A minibinder for a GNAT acetyltransferase domain

The target is an acetyltransferase (GNAT) domain-containing protein from Pseudomonadota.

Target sequence: MFEITEFVQPAELRERLLQERAELAKQTTCTHQFAAYENLAEVGYLSFDDRSDIKTGVLYEVFVLLQFRHRGAGSKLVTFAEDFARSIGCTRVRLTVNAFDLSVGHNWLESWYAKRGYLIAQDGSQEYEKYLQAVEQAARESGAPEAE

Starting binder sequence: SLEELEERIAEAEELIEELAEKSPEARALLEQILENVRKAAESDSAISDAFEQIEQAASLLSDEDLEKLLHAVFNVKRERDFYMTELKREAKQ

Here is the predicted structure of the unmutated complex.
């Protein structure tokens, strides 16, 4: 059983590594943070900024604990972020592709997001974006790999 | 708000100064990153330049310190983006 639940304070998280990551990410008044659970185990988290004022969800960070990677948790967190963005009136999701091991993971992570429909924005920002469509989102089926 | 952006900048400054003392071999790049972070409100390229410099410094920092630095600069970027949206709304008269 895989569940995603919103939390407000990093202290609500059970896994210390996730708690520390959430603390580093900070919060704004527009920030929503979610934890992912697999069979009661806390496996990852998502930090998301509500920029629905410009119709945009911003995916700040998706993080999956090392021992749970490559099992689809990252893909489920990204899908959840896209569904959440649509539910609050956003028409796109934006993110900056960044791996904490910049020398090894960056190209892989770019390819990972590209497979999920993220393309470089045409405004020179170096950000990646995906435009959301209700039909496209509803029709999507995936056993996709996980995010870092 | 500009006030929250300045707070994130101050937090990044404190971290960068700590890292420069801890990792003298990275000091020159860290000082360049700091200069860009300080310009975040005024410069369209400051944040992207800072990330490029973090990439150059990555081999000189521990994984833990690199993660802290990346988060600190991302926090500045986040608040800058909110601030720029506010400025655009005020100018839209």
């Amino acid at each position: 059983m895989f569940e995603i639940t919103e939390f407000v304070q990093p202290a609500e998280l059970r896994e210390r590594l996730l708690q520390e990551r959430a603390e580093l990410a900070k919060q704004t008044t527009c920030t929503h943070q979610f934890a992912a659970y697999e069979n009661l185990a806390e496996v990852g988290y998502l930090s998301f900024d509500d920029r629905s004022d410009i119709k945009t969800g911003v995916l700040y960070e998706v993080f999956v604990l090392l021992q749970f990677r490559h099992r689809g948790a990252g893909s489920k967190l990204v899908t959840f972020a896209e569904d959440f963005a649509r539910s609050i009136g956003c028409t796109r999701v934006r993110l900056t592709v960044n791996a904490f091991d910049l020398s090894v993971g960056h190209n892989w992570l770019e390819s990972w997001y590209a497979k999920r429909g993220y393309l470089i924005a045409q405004d020179g920002s170096q950000e990646y974006e995906k435009y959301l469509q209700a039909v496209e989102q509803a029709a999507r089926e995936s056993g996709a790999p996980e995010a870092e | 708000s500009l006030e929250e952006l300045e707070e994130r900048i101050a937090e990044a400054e404190e971290l960068i100064e700590e890292l420069a003392e801890k990792s003298p071999e990275a000091r020159a790049l860290l000082e360049q990153i700091l200069e860009n972070v300080r310009k975040a409100a005024e410069s369209d390229s400051a944040i992207s330049d800072a990330f490029e410099q973090i990439e150059q410094a990555a081999s000189l920092l521990s994984d833990e310190d690199l993660e802290k630095l990346l988060h600190a600069v991302f926090n500045v970027k986040r608040e800058r983006d909110f601030y720029m949206t506010e400025l655009k709304r005020e100018a839209k008269q």

Every structure and every change in binding described here comes from prediction, not measurement.

The first candidate carries Glu11→Tyr, in the binder's first helix, where the glutamate forms a salt bridge with target Lys26. The variant looks, in the prediction, like a worse binder than the starting design. Tyr11 finds no lasting contact with the target. A neutral ring cannot replace the charge pairing with lysine, which probably explains the loss. The starting design remains the running best.

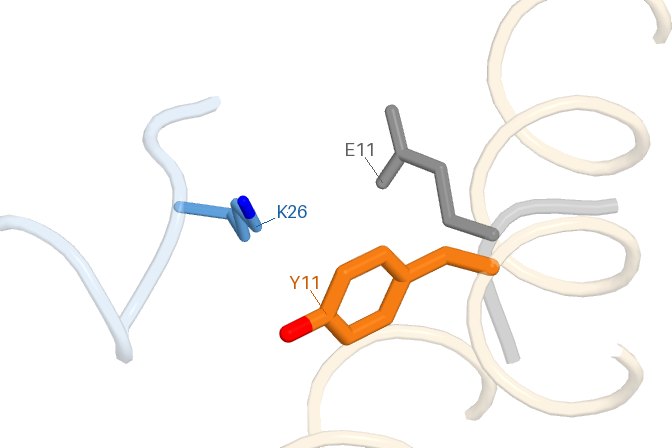
Glu11→Tyr beside target Lys26, with the old side chain in gray, the new one in orange and the target in blue, as in all the close-ups. In every panel, a dashed line is a polar contact in that particular model; a bond that most other predictions lack is treated as absent in the text.

Ile54→Val shortens a side chain in the binder's third helix that has no steady contact with the target. Introducing it is predicted to lower binding. Val54 makes no steady contact either, but the distant salt bridge from binder Glu11 to target Lys26 disappears. Altered packing within the binder could be responsible, though the contacts do not establish that. The edit is dropped.

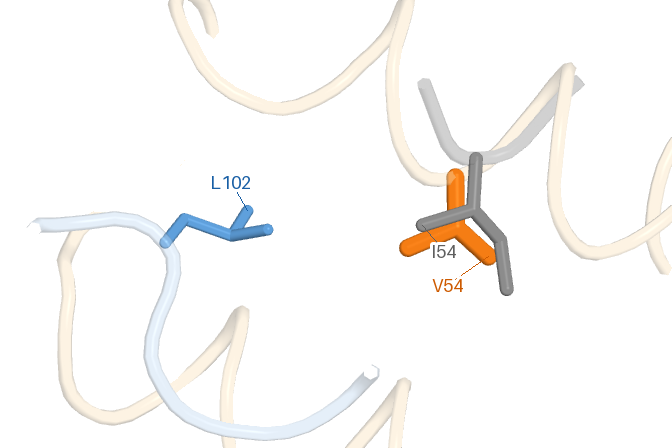
Ile54→Val, with target Leu102.

Lys92→Glu reverses a charge near the end of the binder's fourth helix, where the lysine does not engage the target. Predicted binding is about flat against the running best. Glu92 also stays clear of the target, so its charge probably matters little. The running best keeps Lys92.

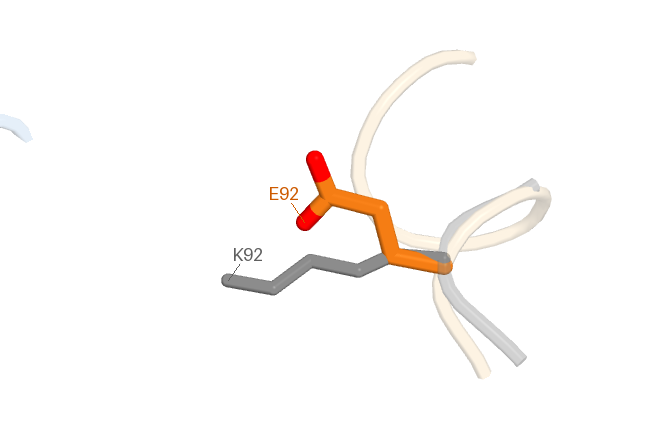
Lys92→Glu, with no target residue near enough to draw.

The next candidate carries His71→Tyr, in the fourth helix. The histidine rests against target Leu24, Ala25 and Phe100 and hydrogen-bonds with target Tyr60 and Glu61. The variant looks like a better predicted binder than the running best. Tyr71 keeps the nonpolar contacts and a bond to Glu61, gives up the bond to Tyr60, and reaches target Arg21 with a new one. A larger ring with a polar tip seems to suit a site that combines nonpolar surface with charged neighbors. This becomes the running best.

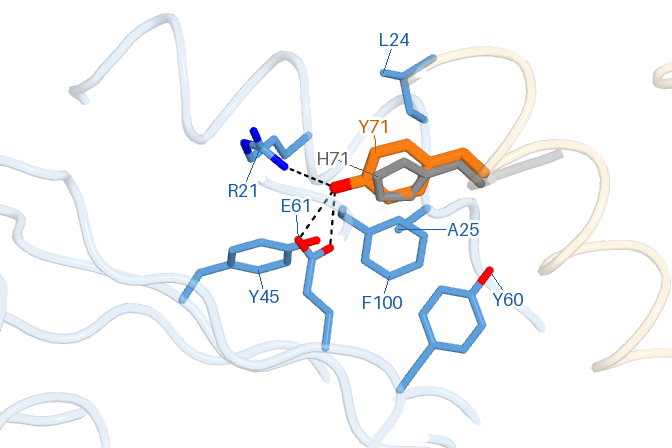
His71→Tyr among target Arg21, Leu24, Ala25, Tyr60, Glu61 and Phe100.

Tyr71→Asp replaces that ring, which spans the site from target Arg21 to Phe100, with a short acid. Introducing it is expected to lower binding sharply. The variant has no reliable bound structure, so its contacts cannot be read. Aspartate probably leaves the nonpolar surface uncovered while bringing a negative charge near target Glu61. Tyr71 stays.

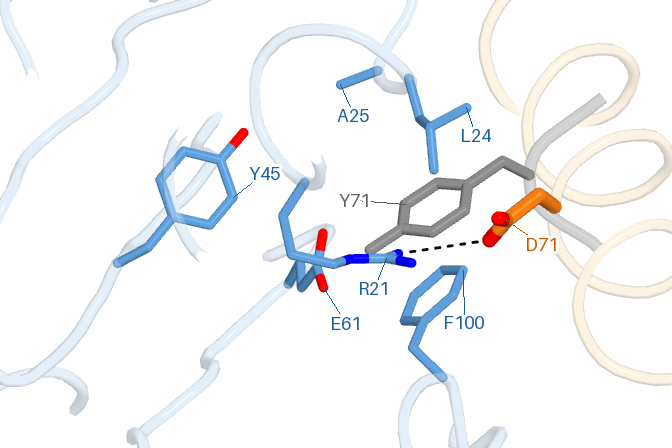
Tyr71→Asp near target Arg21, Leu24, Glu61 and Phe100.

Tyr71→Leu puts a branched hydrocarbon in place of the same ring and its hydrogen bonds to target Arg21 and Glu61. Modelled binding is far down against the running best. Again, no trustworthy pose emerges. Hydrophobicity alone appears insufficient, since leucine lacks both the flat face and the polar group that histidine and tyrosine share. The edit is discarded.

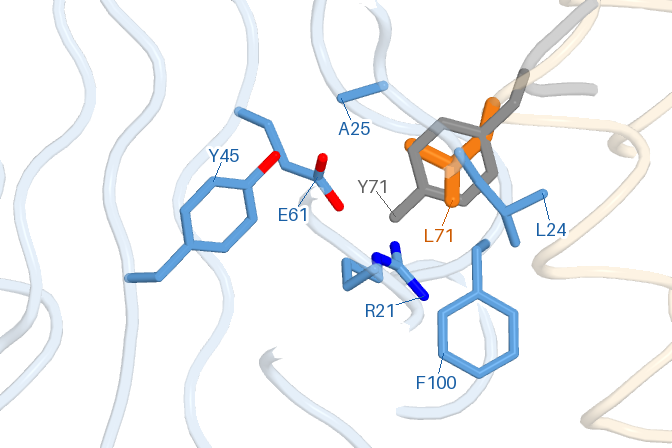
Tyr71→Leu near target Arg21, Leu24, Glu61 and Phe100.

One helical turn along the binder comes Asn75→Leu. The asparagine hydrogen-bonds to the backbone of target Leu24 and to target Tyr60, and lies against target Lys26. The variant looks like a much worse predicted binder than the running best. It cannot be placed on the target with confidence. Leucine is close to asparagine in size but its side chain cannot hydrogen-bond, so it likely leaves polar target groups without a partner. Asn75 stays.

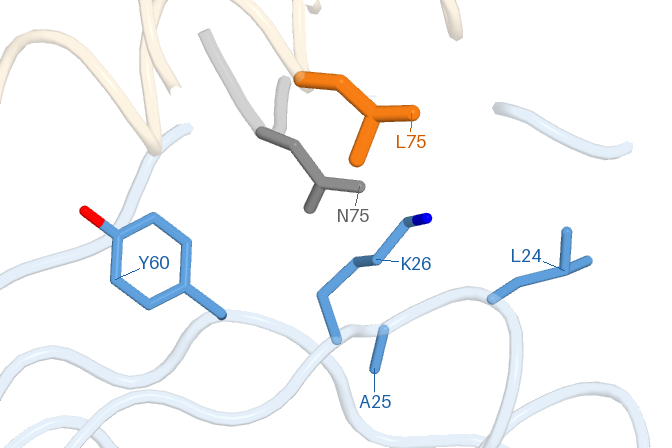
Asn75→Leu beside target Leu24, Ala25, Lys26 and Tyr60.

Asn75→Gln keeps the amide that bonds with target Leu24 and Tyr60 but sets it one carbon farther out. Introducing it is predicted to lower binding greatly. Gln75 touches target Ala25 and bonds to its backbone, and the original bonds are gone. Taken with the leucine result, this suggests that the site needs both a polar group and the right reach. The running best is unchanged.

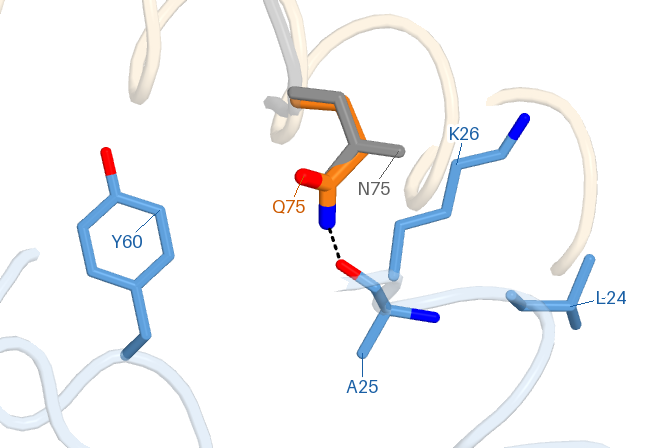
Asn75→Gln beside target Leu24, Ala25, Lys26 and Tyr60.

Phe82→Ile falls farther down the binder's fourth helix, where the phenylalanine leans on target Thr28, Cys30 and Arg51. Computed binding is up against the running best. Ile82 keeps Thr28 and Arg51 and lets go of Cys30. Nearby, binder Arg78 gains a hydrogen bond to target Ser47 while losing one to the backbone of target Ala25, and binder Asn75 gains one to the backbone of target Lys26. The smaller side chain may let its neighbors settle more favorably. The edit is carried forward.

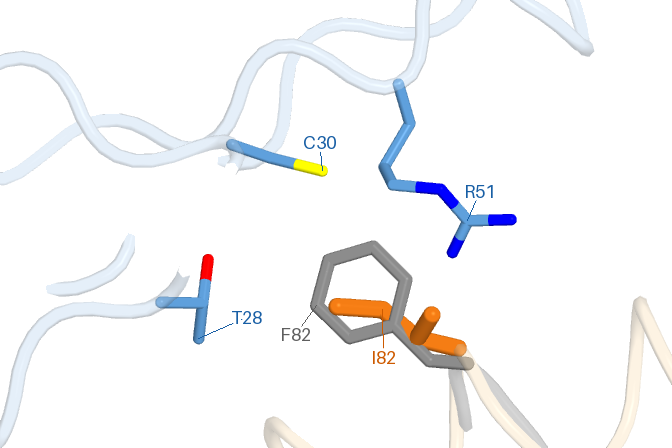
Phe82→Ile with target Thr28, Cys30 and Arg51.

Leu70→Lys changes a fourth-helix binder residue that sits against target Phe100. The variant looks like a better binder than the running best in the prediction. Lys70 trades that contact for a hydrogen bond to the backbone of target Ala99. Binder Arg78 also regains its bond to target Ala25 and adds one to target Thr31. A flexible side chain ending in an amine is well suited to reaching a loop's backbone carbonyl, which may account for the gain. This is the new running best.

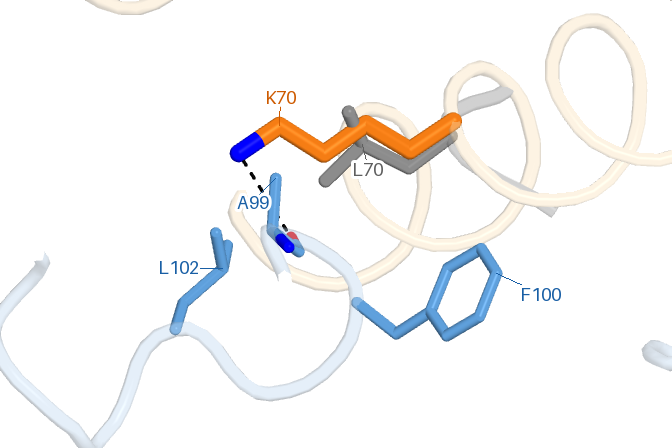
Leu70→Lys beside target Ala99, Phe100 and Leu102.

Arg78→Tyr alters a richly connected binder residue. The arginine forms a salt bridge with target Asp49, hydrogen-bonds to target Thr31, Ser47 and the backbone of Ala25 and Lys26, and lies against target Thr28 and Tyr60. Introducing the tyrosine is expected to lower binding steeply. The prediction gives no dependable pose. A rigid, neutral ring presumably cannot reproduce the charge and the spread of hydrogen-bond donors that arginine supplies. Arg78 stays.

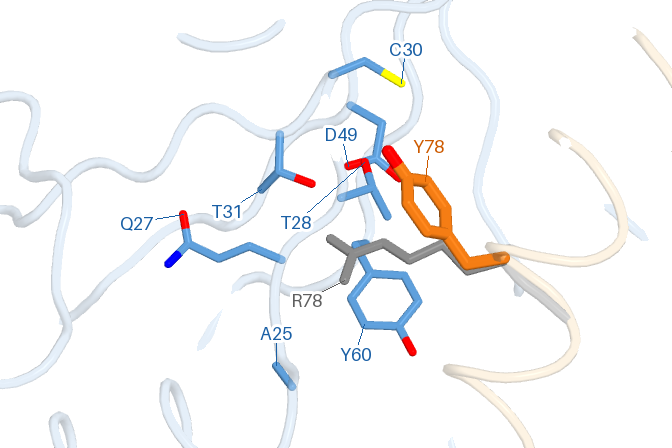
Arg78→Tyr laid onto the earlier design's pose, near target Ala25, Thr28, Thr31, Asp49 and Tyr60.

Arg78→Ile puts a compact nonpolar group where the arginine reaches target Asp49 and its polar neighbors. Predicted binding is far down against the running best. This variant also lacks a credible bound arrangement. Isoleucine might preserve some packing, but it offers nothing to the acid, the hydroxyls or the backbone carbonyls around it. It is not kept.

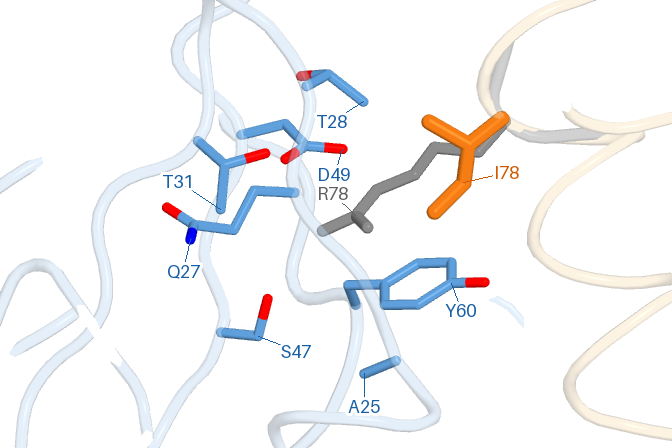
Arg78→Ile laid onto the earlier design's pose, near target Thr28, Thr31, Ser47, Asp49 and Tyr60.

Tyr71→Gln returns to the binder ring that bonds with target Arg21 and Glu61 and covers target Leu24, Ala25 and Phe100. The variant looks like a far worse predicted binder than the running best. Gln71 still touches the nonpolar residues, but bonds to target Tyr60 instead of Arg21 and Glu61, and binder Lys70 loses its hold on target Ala99. A slender amide probably fills the site less well than a ring, even when it touches the same residues. Tyr71 is retained.

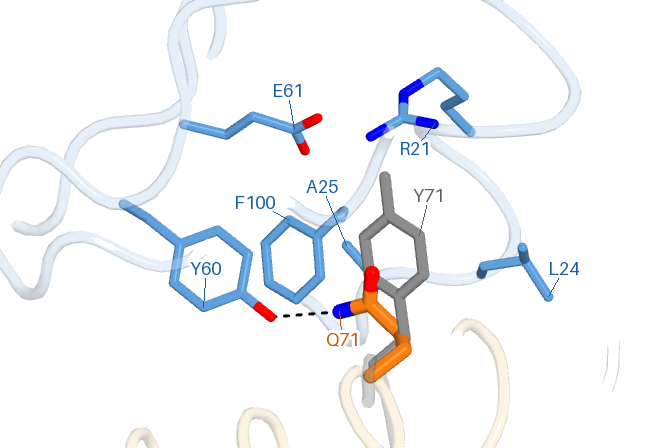
Tyr71→Gln among target Arg21, Leu24, Ala25, Tyr60, Glu61 and Phe100.

Lys70→Tyr replaces the binder lysine that bonds to the backbone of target Ala99. Introducing it is predicted to lower binding by a wide margin. Tyr70 rests on target Asn98 and Phe100, but the Ala99 bond is lost, as are backbone hydrogen bonds linking binder Phe74 and Asn75 with target Tyr60. Leucine also touches Phe100 from here and ranks below lysine, so packing seems less useful than the bond, and the bulky ring may also shift the helix. Lys70 stays.

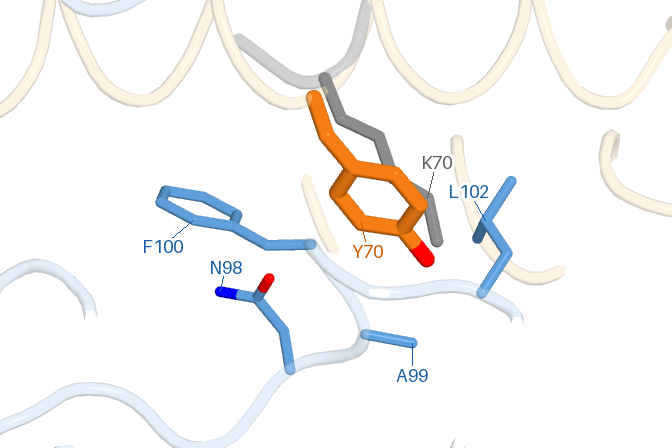
Lys70→Tyr beside target Asn98, Ala99, Phe100 and Leu102.

Glu67→Ile sits early in the binder's fourth helix. The glutamate forms a salt bridge with target Arg21, bonds to the backbone of target Leu102 and touches target Phe100 and Leu102, though it also lies near the like charge of target Asp101. Modelled binding is down against the running best. Ile67 brushes Arg21 and Leu102 without the polar links, and binder Tyr71 loses its bond to Arg21. Those interactions apparently outweigh any relief from repulsion by Asp101. The edit is dropped.

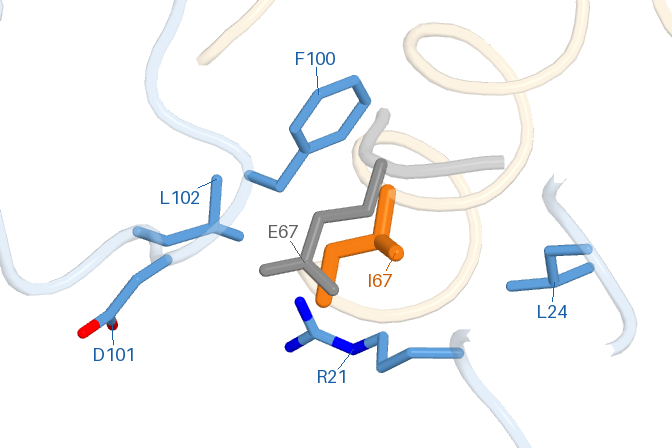
Glu67→Ile with target Arg21, Phe100, Asp101 and Leu102.

Ser62→Glu lies in the binder loop just before the fourth helix, where the serine has no stable contact with the target. The variant looks like a better predicted binder than the running best. Glu62 has no stable contact either, and no contacts change elsewhere, so the interface does not explain the gain. The candidate becomes the running best.

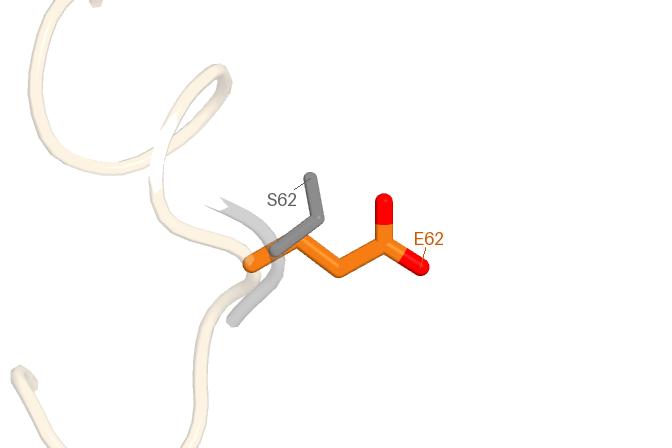
Ser62→Glu, with no target residue near enough to draw.

Arg78→Val puts a small branched side chain in place of the binder arginine that ties together target Asp49, Thr31, Ser47 and the backbone of Ala25 and Lys26. Introducing it is expected to lower binding drastically. No convincing complex is obtained. As with tyrosine and isoleucine, the likely cause is the loss of the positive charge and its hydrogen-bond network. Arg78 remains.

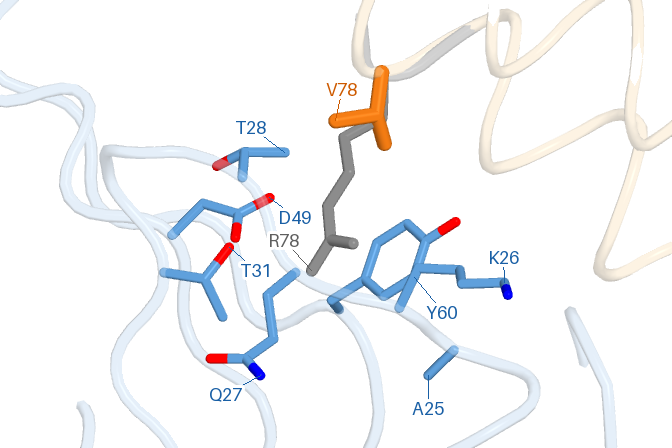
Arg78→Val laid onto the earlier design's pose, near target Ala25, Lys26, Thr31, Asp49 and Tyr60.

Tyr71→Glu places a flexible acid where the binder's ring bonds with target Arg21 and Glu61 and rests on target Leu24, Ala25 and Phe100. Computed binding is far down against the running best. The variant's position on the target is too uncertain to interpret. Repulsion from Glu61 may contribute, but neutral glutamine and leucine also fare badly, so the missing ring is the likelier common cause. The edit is discarded.

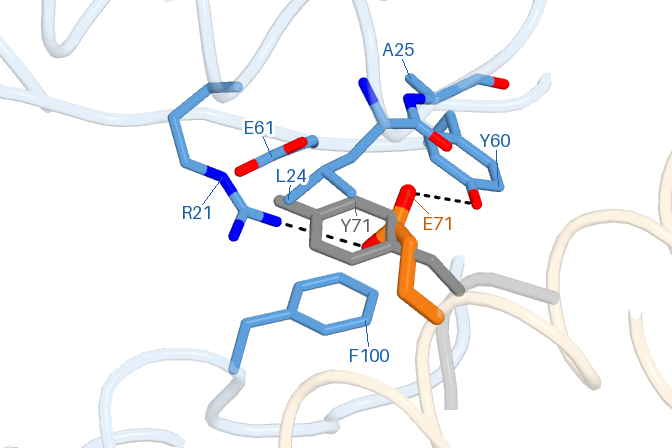
Tyr71→Glu near target Arg21, Leu24, Ala25, Glu61 and Phe100.

The best design overall combines His71→Tyr, Phe82→Ile, Leu70→Lys and Ser62→Glu. It is predicted to bind far better than the starting design, and its interface is modelled with confidence.

Final binder sequence: SLEELEERIAEAEELIEELAEKSPEARALLEQILENVRKAAESDSAISDAFEQIEQAASLLEDEDLEKLKYAVFNVKRERDIYMTELKREAKQ

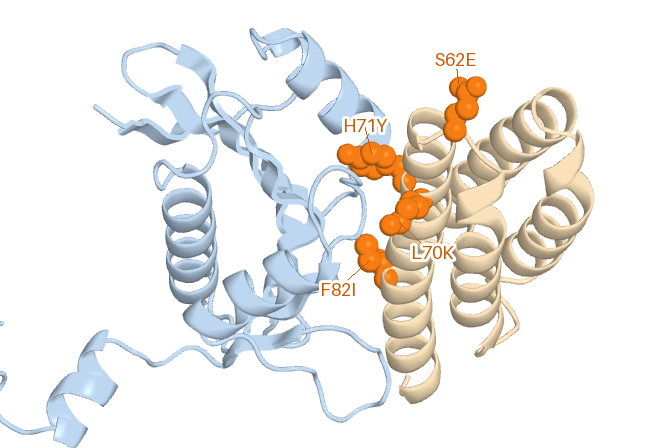
The whole final complex, with the target in pale blue, the binder in pale orange and the side chains that differ from the start as orange spheres.

For this target, the predictions favor an interface carried by the binder's fourth helix, with positions 71, 75 and 78 at its core. At 71 they favor an aromatic ring with a polar group, tyrosine over histidine, covering target Leu24, Ala25 and Phe100 while bonding to Arg21 and Glu61. At 75 they favor asparagine's short amide, which reaches the target's Leu24 backbone and Tyr60. At 78 they favor arginine, paired with target Asp49 and bonded to the surrounding hydroxyls and backbone.

Around that core, the predictions prefer lysine at binder position 70 for the target's Ala99 backbone, glutamate at 67 for target Arg21, glutamate at 11 for target Lys26, and isoleucine over phenylalanine at 82, against target Thr28 and Arg51. They also prefer Ile54 and Glu62 in the binder, for reasons the contacts leave open. Binder Phe74, Lys77 and Thr85 touch the target too, but are untested.

The predictions argue against acids or other ringless side chains at 71, a longer or nonpolar residue at 75, neutral replacements at 78, and a bulky ring at 70. Throughout, they disfavor giving up a well-placed salt bridge or hydrogen bond for nonpolar contact alone.